# Nanobody design against a ubiquinone-menaquinone biosynthesis methyltransferase

The target was the ubiquinone-menaquinone biosynthesis methyltransferase protein from the Terrabacteria group.

Target sequence: MRRKDTFNEVAQEYDKFRPRYPEELFKDIINYSKLSKNDQLLEIGCGTGIATQGFVDFNYKNITCVELGERLAELTSNKYKNEETIKIHNSGFEEWKSNQLYDLVFSATAFHFIDPKIGYQKVYNLLNTNGTIALFWTVHVAQYDDLHKEIRKIYKKYAPHLDDCNMPTPKEVIDEKLYTITNTGFYNDIQVKEYKRVFKYTGKEYVSLLNTHSKHRQLSEKTREKIFHSIEDLITLYGGHIEKTQLYALYLGRKL

Starting nanobody, numbered sequentially along the chain as shown: QVQLQESGGGLVQPGGSLRLSCAASGRISGYNSMSWFRQAPGKEREFVAVAKLRKGKTFYADSVQGRFTVSRDDAKNTVYLQMNSLKPEDTAVYYCAIGKYVSEDYTIFYWGQGTQVTVSA

Modelled complex:
């Protein structure tokens, strides 16, 4: 109940402020996979269709999506109601069944919800020979300019468990995921690609983004409001905008 | 899949002590932390303490700093919350949680059922 309600309530804010994935990331998947326009794609955890749209923009439209969230699946079905080749299933990936095989299976900031002992094997079984798994996430980058240093002081004061010193480094994230994929034994020619983009937010925009995070939603309302108000004031003091470097990591593998 | 079971709650007088346990069944190696939260009647659930699974660090809410200590028994996949100098405002259902940092967020994947702590004068 609470998990489901929180996810659905945040879905619209999440779509509004969620960073889009770089265009080059989709080009690299298409090139690695040697996709043709007739190839069949499976997306695991499509959310509101942000990564789905990345492939649609390149005119790859034979996409099946499996989404656990009932409200998210409904929103994304409505978004693509006029696309006959895009199919959205409201199901958990582990119990979802298909007789079809796919040329590409991809998951954007979602595959971590699936038990790796189940998910990697199931993707392998759903892939055609020479098919591709493509997994990608945003990755936190610690920034050390004066504004970010002052923001850390706010977290140390009000929510020290959320200080970004507690988040893994990009190297730790990438090494762990690469190790996990490699150790499945299912995939060959494993590649990792990295991308960076800089986003600029006003104080209100940045606080709205932070409000979509489960870690902030778990705070008491009083603590969350104090942190957000303090961050907004700092951004105003430092020129009205915050620049956030966003790293993306793409993991590619083949079924040979 | 992980299941969490809290135990050790009960009735205690102000100034007393309790030790809560949270035993995890299943594989926990893919998660970053085990945490304690609490919820008093009519209030929002609030953070109490966290034990980081990889780096061994602990963090506490201001309201419990210096009175509560979280510790781990890795052989038993169990996290403990030692609660000393208990106050009536510590009365709540205490929940164990296990979670993971992904991208810019920390997601709680599993919650325990909760254990009642009552501190009455």
């Amino acid at each position: 109940m609470r998990r489901k309600d929180t996810f659905n309530e945040v879905a619209q804010e999440y779509d509004k402020f969620r960073p889009r994935y770089p265009e080059e990331l989709f080009k690299d998947i298409i090139n690695y996979s040697k996709l043709s326009k007739n190839d069949q794609l499976l997306e695991i955890g499509c959310g509101t269709g942000i990564a789905t749209q990345g492939f649609v923009d390149f005119n790859y439209k034979n996409i099946t999506c499996v989404e656990l969230g009932e409200r998210l699946a409904e929103l994304t079905s409505n978004k693509y109601k006029n696309e006959e080749t895009i199919k959205i299933h409201n199901s958990g990936f582990e119990e979802w069944k298909s007789n079809q095989l796919y040329d590409l299976v991809f998951s954007a900031t979602a595959f971590h919800f699936i038990d790796p002992k189940i998910g990697y094997q199931k993707v392998y079984n759903l892939l055609n020979t020479n098919g591709t798994i493509a997994l990608f996430w945003t990755v936190h980058v610690a920034q050390y300019d004066d504004l970010h240093k002052e923001i850390r002081k706010i977290y140390k004061k009000y929510a020290p468990h959320l200080d970004d010193c507690n988040m893994p480094t990009p190297k730790e994230v990438i090494d762990e995921k690469l190790y996990t994929i490699t150790n499945t034994g299912f995939y060959n020619d494993i590649q990792v690609k990295e991308y960076k983009r800089v986003f600029k937010y006003t104080g209100k925009e940045y606080v709205s983004l932070l409000n979509t995070h489960s870690k902030h939603r778990q705070l008491s309302e009083k603590t969350r409001e104090k942190i957000f108000h303090s961050i907004e004031d700092l951004i105003t003091l430092y020129g009205g905008h915050i620049e956030k470097t966003q790293l993306y990591a793409l993991y590619l593998g083949r079924k040979l | 899949q992980v299941q969490l079971q809290e135990s050790g709650g009960g009735l205690v007088q102000p100034g007393g002590s309790l030790r809560l346990s949270c035993a995890a069944s299943g594989r926990i190696s893919g998660y970053n932390s085990m945490s304690w939260f609490r919820q008093a009647p009519g209030k929002e659930r609030e953070f109490v303490a966290v034990a980081k699974l990889r780096k061994g660090k602990t963090f506490y809410a201001d309201s419990v700093q210096g009175r509560f200590t979280v510790s781990r028994d890795d052989a038993k996949n169990t996290v403990y919350l030692q609660m000393n100098s208990l106050k009536p405002e510590d009365t709540a259902v205490y929940y164990c949680a296990i979670g993971k940092y992904v991208s810019e967020d920390y997601t709680i994947f599993y919650w325990g059922q909760g254990t009642q702590v009552t501190v009455s004068a």

All structures and binding effects described here were computed, and none was measured in an experiment.

1. Flagging D105S in the binder's CDR3: predicted to bind far more loosely than the starting design. D105 had rested against target H213 and S214 and hydrogen-bonded to the backbone of S214 and K215. Serine, shorter and uncharged, may have been unable to hold that loop, although the variant had no reliable pose to inspect.

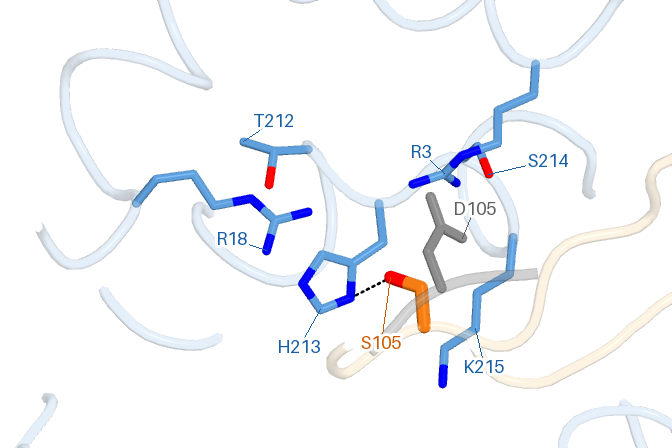
D105S near target H213, S214 and K215, with the old side chain in gray, the new one in orange and target residues in blue. Throughout, dashed lines are the polar contacts of just the one model drawn; the description keeps to bonds found in a majority of the models.

2. Note: D105L was expected to weaken the complex greatly. Again the binder could not be placed with confidence. Leucine is close to aspartate in shape, but its side chain cannot accept hydrogen bonds, which suggested that the carboxylate mattered beside target S214 and K215. D105 stayed.

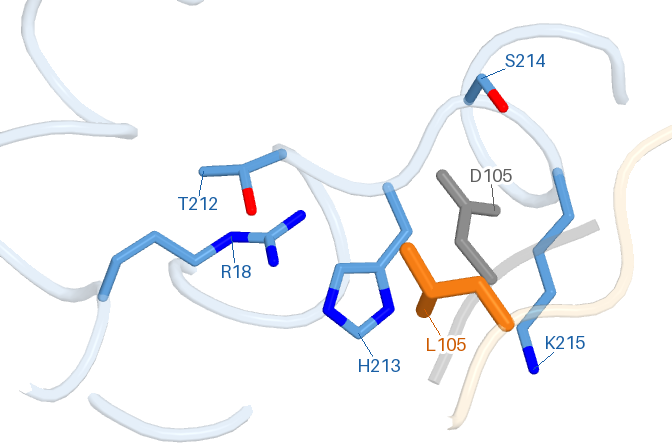
D105L with target R18, H213, S214 and K215.

3. It seemed from the prediction that E104L in CDR3 was unfavorable to binding. Leucine still touched target H140, reached Q246 and kept the bond from its own backbone to K215, but glutamate's hydrogen bond to H140 was gone. Nonpolar contact apparently did not make up for it, and the mutation was dropped.

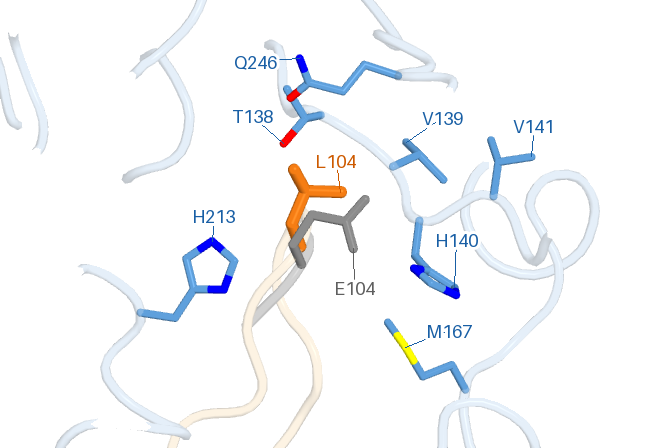
E104L with target T138, H140 and Q246.

4. Predicted affinity after Y31I in CDR1: improved. Neither residue made a lasting contact with the target, but the pose shifted. The backbone of binder G30 bonded to target E176, binder N32 met target P168, and framework F37 met target H161, while binder S103 lost its hold on target T138. The benefit was presumably indirect. This variant became the working design.

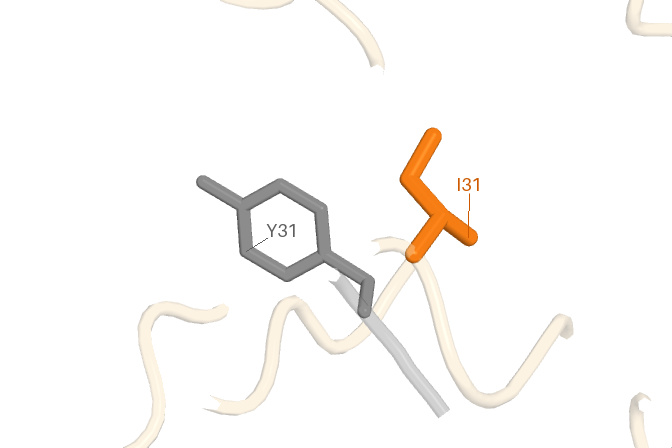
Y31I, with the old binder laid onto the new pose and no target residue close enough to draw.

5. Flagging Y101I/V102A/Y106S/F109N: predicted to be far looser than the working design. No dependable pose emerged. Beforehand, binder Y101 had contacted target H140, M167, P168 and V173, and V102 had touched target H112. Binder Y106 had lain against target H112, F113 and S214, and F109 against target H161, L162, K215 and Q218. Removing three aromatic rings probably cost too much packing, but no single mutation could be blamed. None was kept.

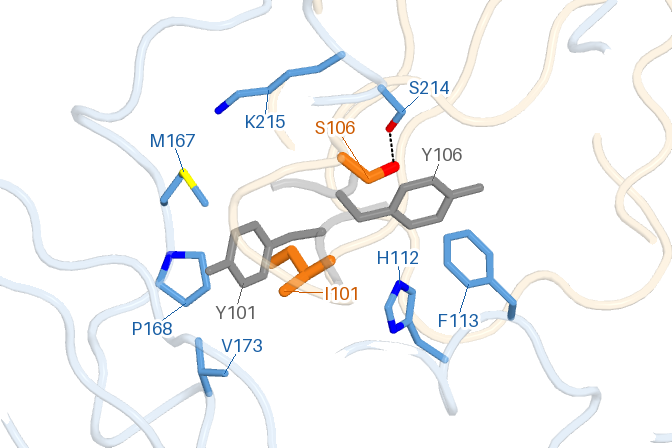
Y101I and Y106S with target H112, F113, M167, P168 and S214.

6. Note: S103N was expected to weaken the complex. Asparagine sat against target W137 as serine had. Elsewhere, binder E104 lost its backbone pairing with target T138, and binder G30 and R54 lost contacts with target E176 and E172, respectively. The larger side chain may have nudged CDR3 off the target strand. Serine was retained.

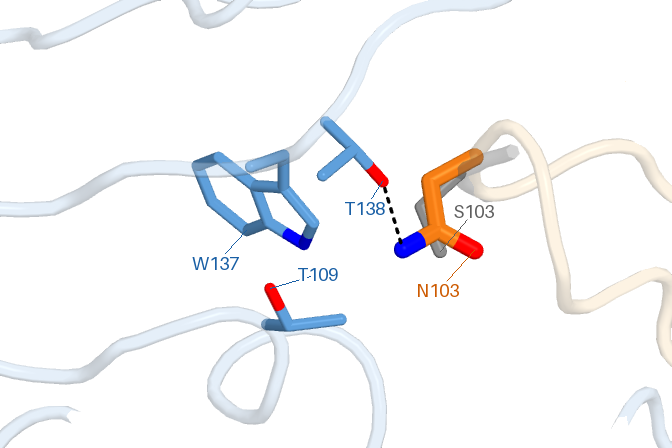
S103N with target T109, W137 and T138.

7. F109I, placed in the working design, seemed unfavorable to modelled binding. Phenylalanine had spanned target H161, L162, K215 and Q218, whereas isoleucine reached only Q218. A salt bridge from binder E104 to target K244 also disappeared. This patch appeared to need the breadth of a ring as well as hydrophobicity, and F109 stayed.

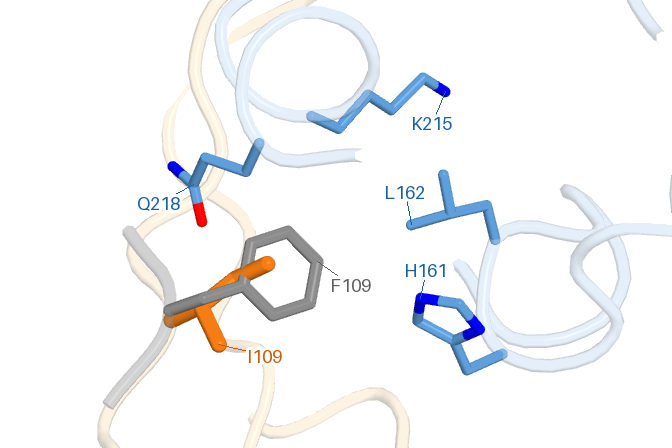
F109I with target H161, L162, K215 and Q218.

8. Computed affinity after D105L, this time on top of Y31I: reduced. Leucine preserved the packing against target R18 and H213 and the backbone pairing with S214, but lost the salt bridge that aspartate made with R18 in this pose. Binder E104 also traded its hydrogen bonding with target H140 for Q246. The missing charge was a likely cause, and the variant was set aside.

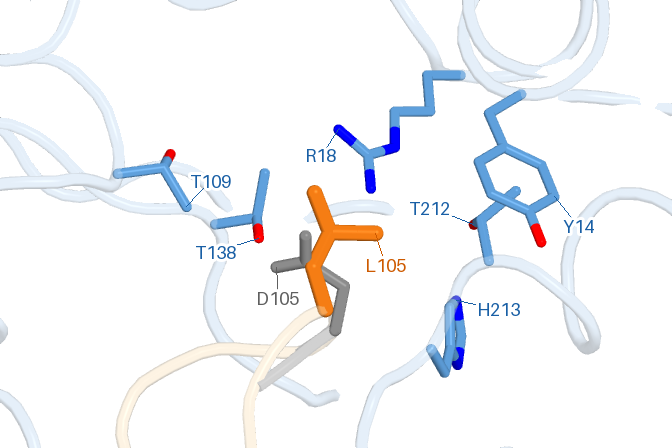
D105L with target Y14, R18 and H213.

9. Flagging R54I/S103T/D105Y/Y106W: modelled as looser than the working design. The salt bridges from binder R54 to target E172 and from binder D105 to target R18 both vanished. Binder T103 added contact with target H112 as W106 lost it, and Y105 lay against target P19, T138 and H213. Binder E104 lost its backbone bonds to target T138. These polar losses could have explained the result, but the mutations were not separated, and none was carried forward.

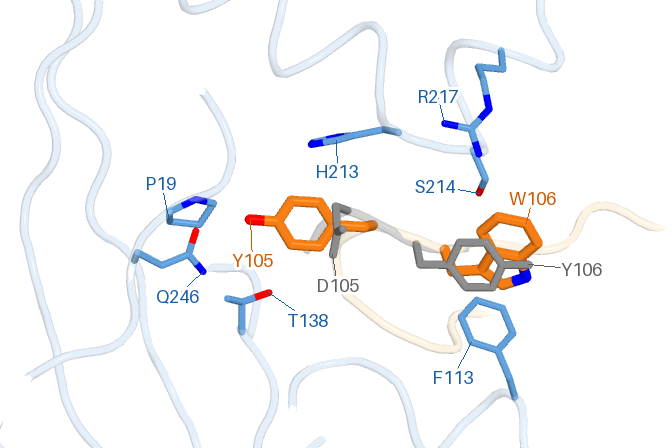
D105Y and Y106W with target P19, F113, T138, H213 and S214.

10. Note: Y101P was expected to strengthen the complex. Proline remained against target M167 and P168 but gave up tyrosine's contacts with H140 and V173. Binder N32 and S33 gained hydrogen bonds to the target backbone at M167 and N166, respectively, while G30, K52 and R54 lost contacts. A stiffer CDR3 or the new CDR1 bonds may have outweighed the losses. Y101P entered the working design.

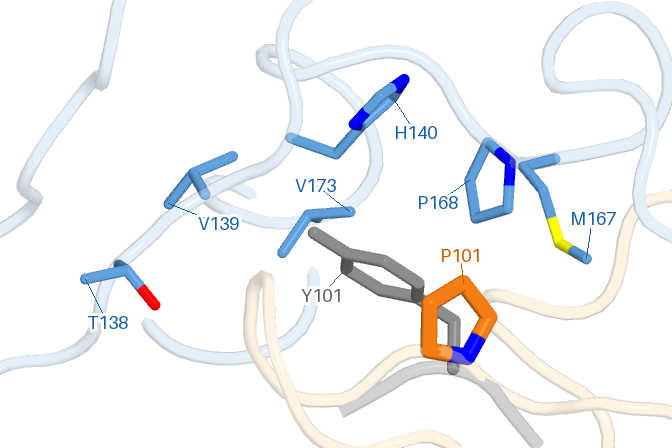
Y101P with target H140, M167, P168 and V173.

11. It seemed that K52F in CDR2 made little difference to predicted binding. Lysine's hydrogen bond to the backbone of target C165 gave way to ring packing against H161 and N166. Binder E44 and V50 gained contacts with target S220 and H161, respectively, but the bonds from binder N32 and S33 were lost. The changes apparently cancelled, and the working design kept K52.

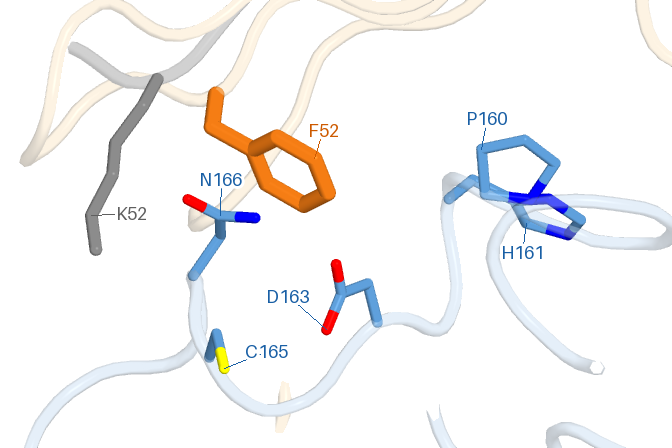
K52F with target H161, C165 and N166.

12. Predicted affinity after K52F/P101Y/V102Y/Y106S: improved. Binder F52 again met target H161 and N166, and the restored Y101 recovered its contact with target V173 and its bond to the H140 backbone. Binder Y102 lay against target H112 as valine had, though without the backbone bond to K177. Binder S106 replaced tyrosine's packing with a hydrogen bond to target H112. Since K52F alone had been neutral and P101Y reversed a gain, the new arrangement around H112 was a plausible source of the benefit, but no variant isolated it. All four mutations were carried forward.

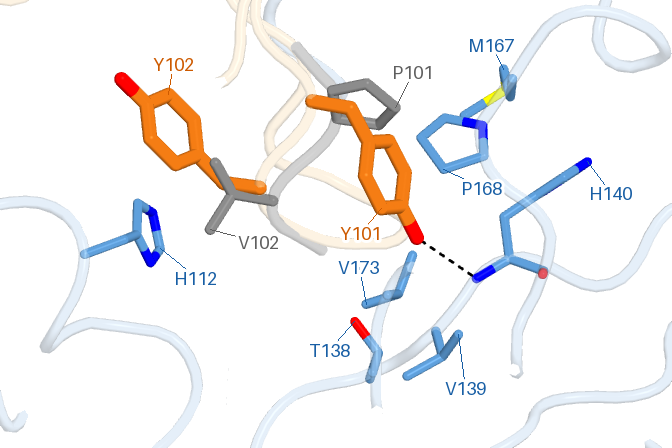
P101Y and V102Y with target H112, H140, M167, P168 and V173.

13. Flagging V50N/Y102L/S103M/D105Y: expected to bind far more loosely than the working design. Binder N50 still touched target H161, and L102 and M103 extended their packing to target F113 and V173, respectively. However, binder Y105 offered target R18 a hydrogen bond in place of the salt bridge, binder Y101 stopped packing against target H140, and binder E104 lost a backbone bond to target T138. The added packing seemed a poor exchange, though the share of each mutation was unknown. The set was discarded.

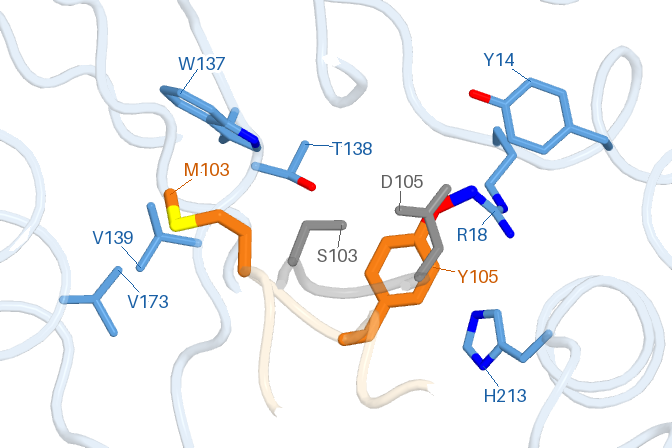
D105Y and S103M with target R18, W137, V173 and H213.

14. Note: Y102Q was expected to weaken the complex. Both residues touched target H112, so the local contacts did not explain the difference. An aromatic ring may have fitted against histidine better than a flexible amide. Elsewhere, binder K57 and E104 lost packing with target N166 and Q246, respectively. Y102 remained.

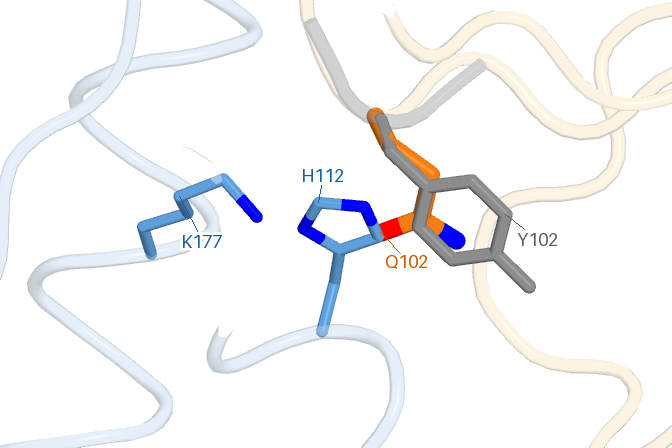
Y102Q with target H112 and K177.

15. R54M/Y102Q/D105Y/F109A seemed unfavorable to computed binding. Binder M54 only grazed target P168 and E172, and Q102 stayed against target H112. Binder Y105 hydrogen-bonded to target S214 but had no salt bridge to R18, while binder A109 kept none of phenylalanine's contacts. The result agreed with earlier single mutations at 102, 105 and 109, without showing which change mattered most. The working design was left as it was.

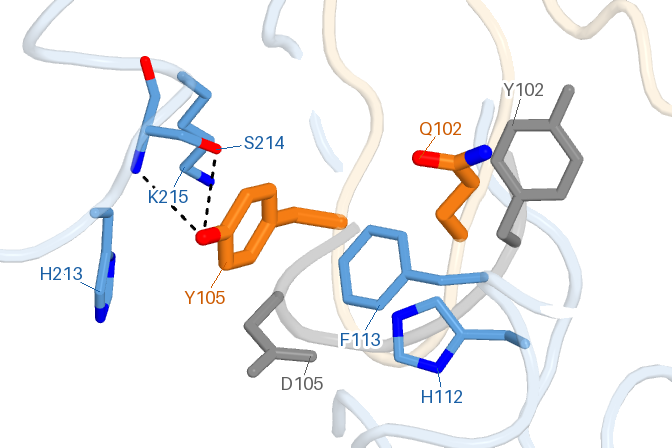
D105Y and Y102Q with target H112, H213, S214 and K215, the old binder laid onto the new pose.

The best design was variant 12, which differed from the start by Y31I/K52F/V102Y/Y106S. It was predicted to bind far better than the starting nanobody, and its interface was modelled with confidence.

Final sequence: QVQLQESGGGLVQPGGSLRLSCAASGRISGINSMSWFRQAPGKEREFVAVAFLRKGKTFYADSVQGRFTVSRDDAKNTVYLQMNSLKPEDTAVYYCAIGKYYSEDSTIFYWGQGTQVTVSA

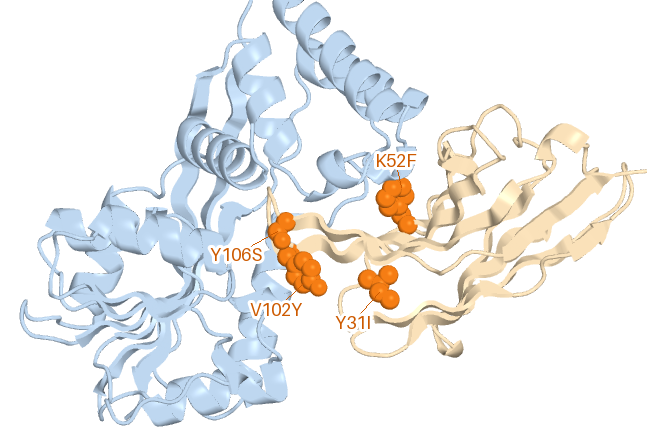
The final complex, with the target in pale blue, the binder in pale orange and the side chains of Y31I/K52F/V102Y/Y106S as orange spheres.

Against this target, the predictions favored a CDR3 with two acidic residues: D105 beside target R18 and H213, and E104 bonded to target H140 and, through its backbone, T138. They also favored aromatic rings at binder 102, against target H112, and at binder 109, across target H161, L162 and K215. Serine was preferred to asparagine at binder 103, next to target W137. Binder 101 could meet target M167 and P168 with either proline or tyrosine, and serine at 106 was supported only in combination with other mutations.

Outside CDR3, the hydrophobic binder residues F37, F47, V50 and F52 surrounded target H161, and isoleucine at 31 helped without steady contact of its own. The predictions argued against removing either acidic side chain, replacing the rings at 102 or 109, or adding bulk at 103 and 105 at the expense of polar bonds.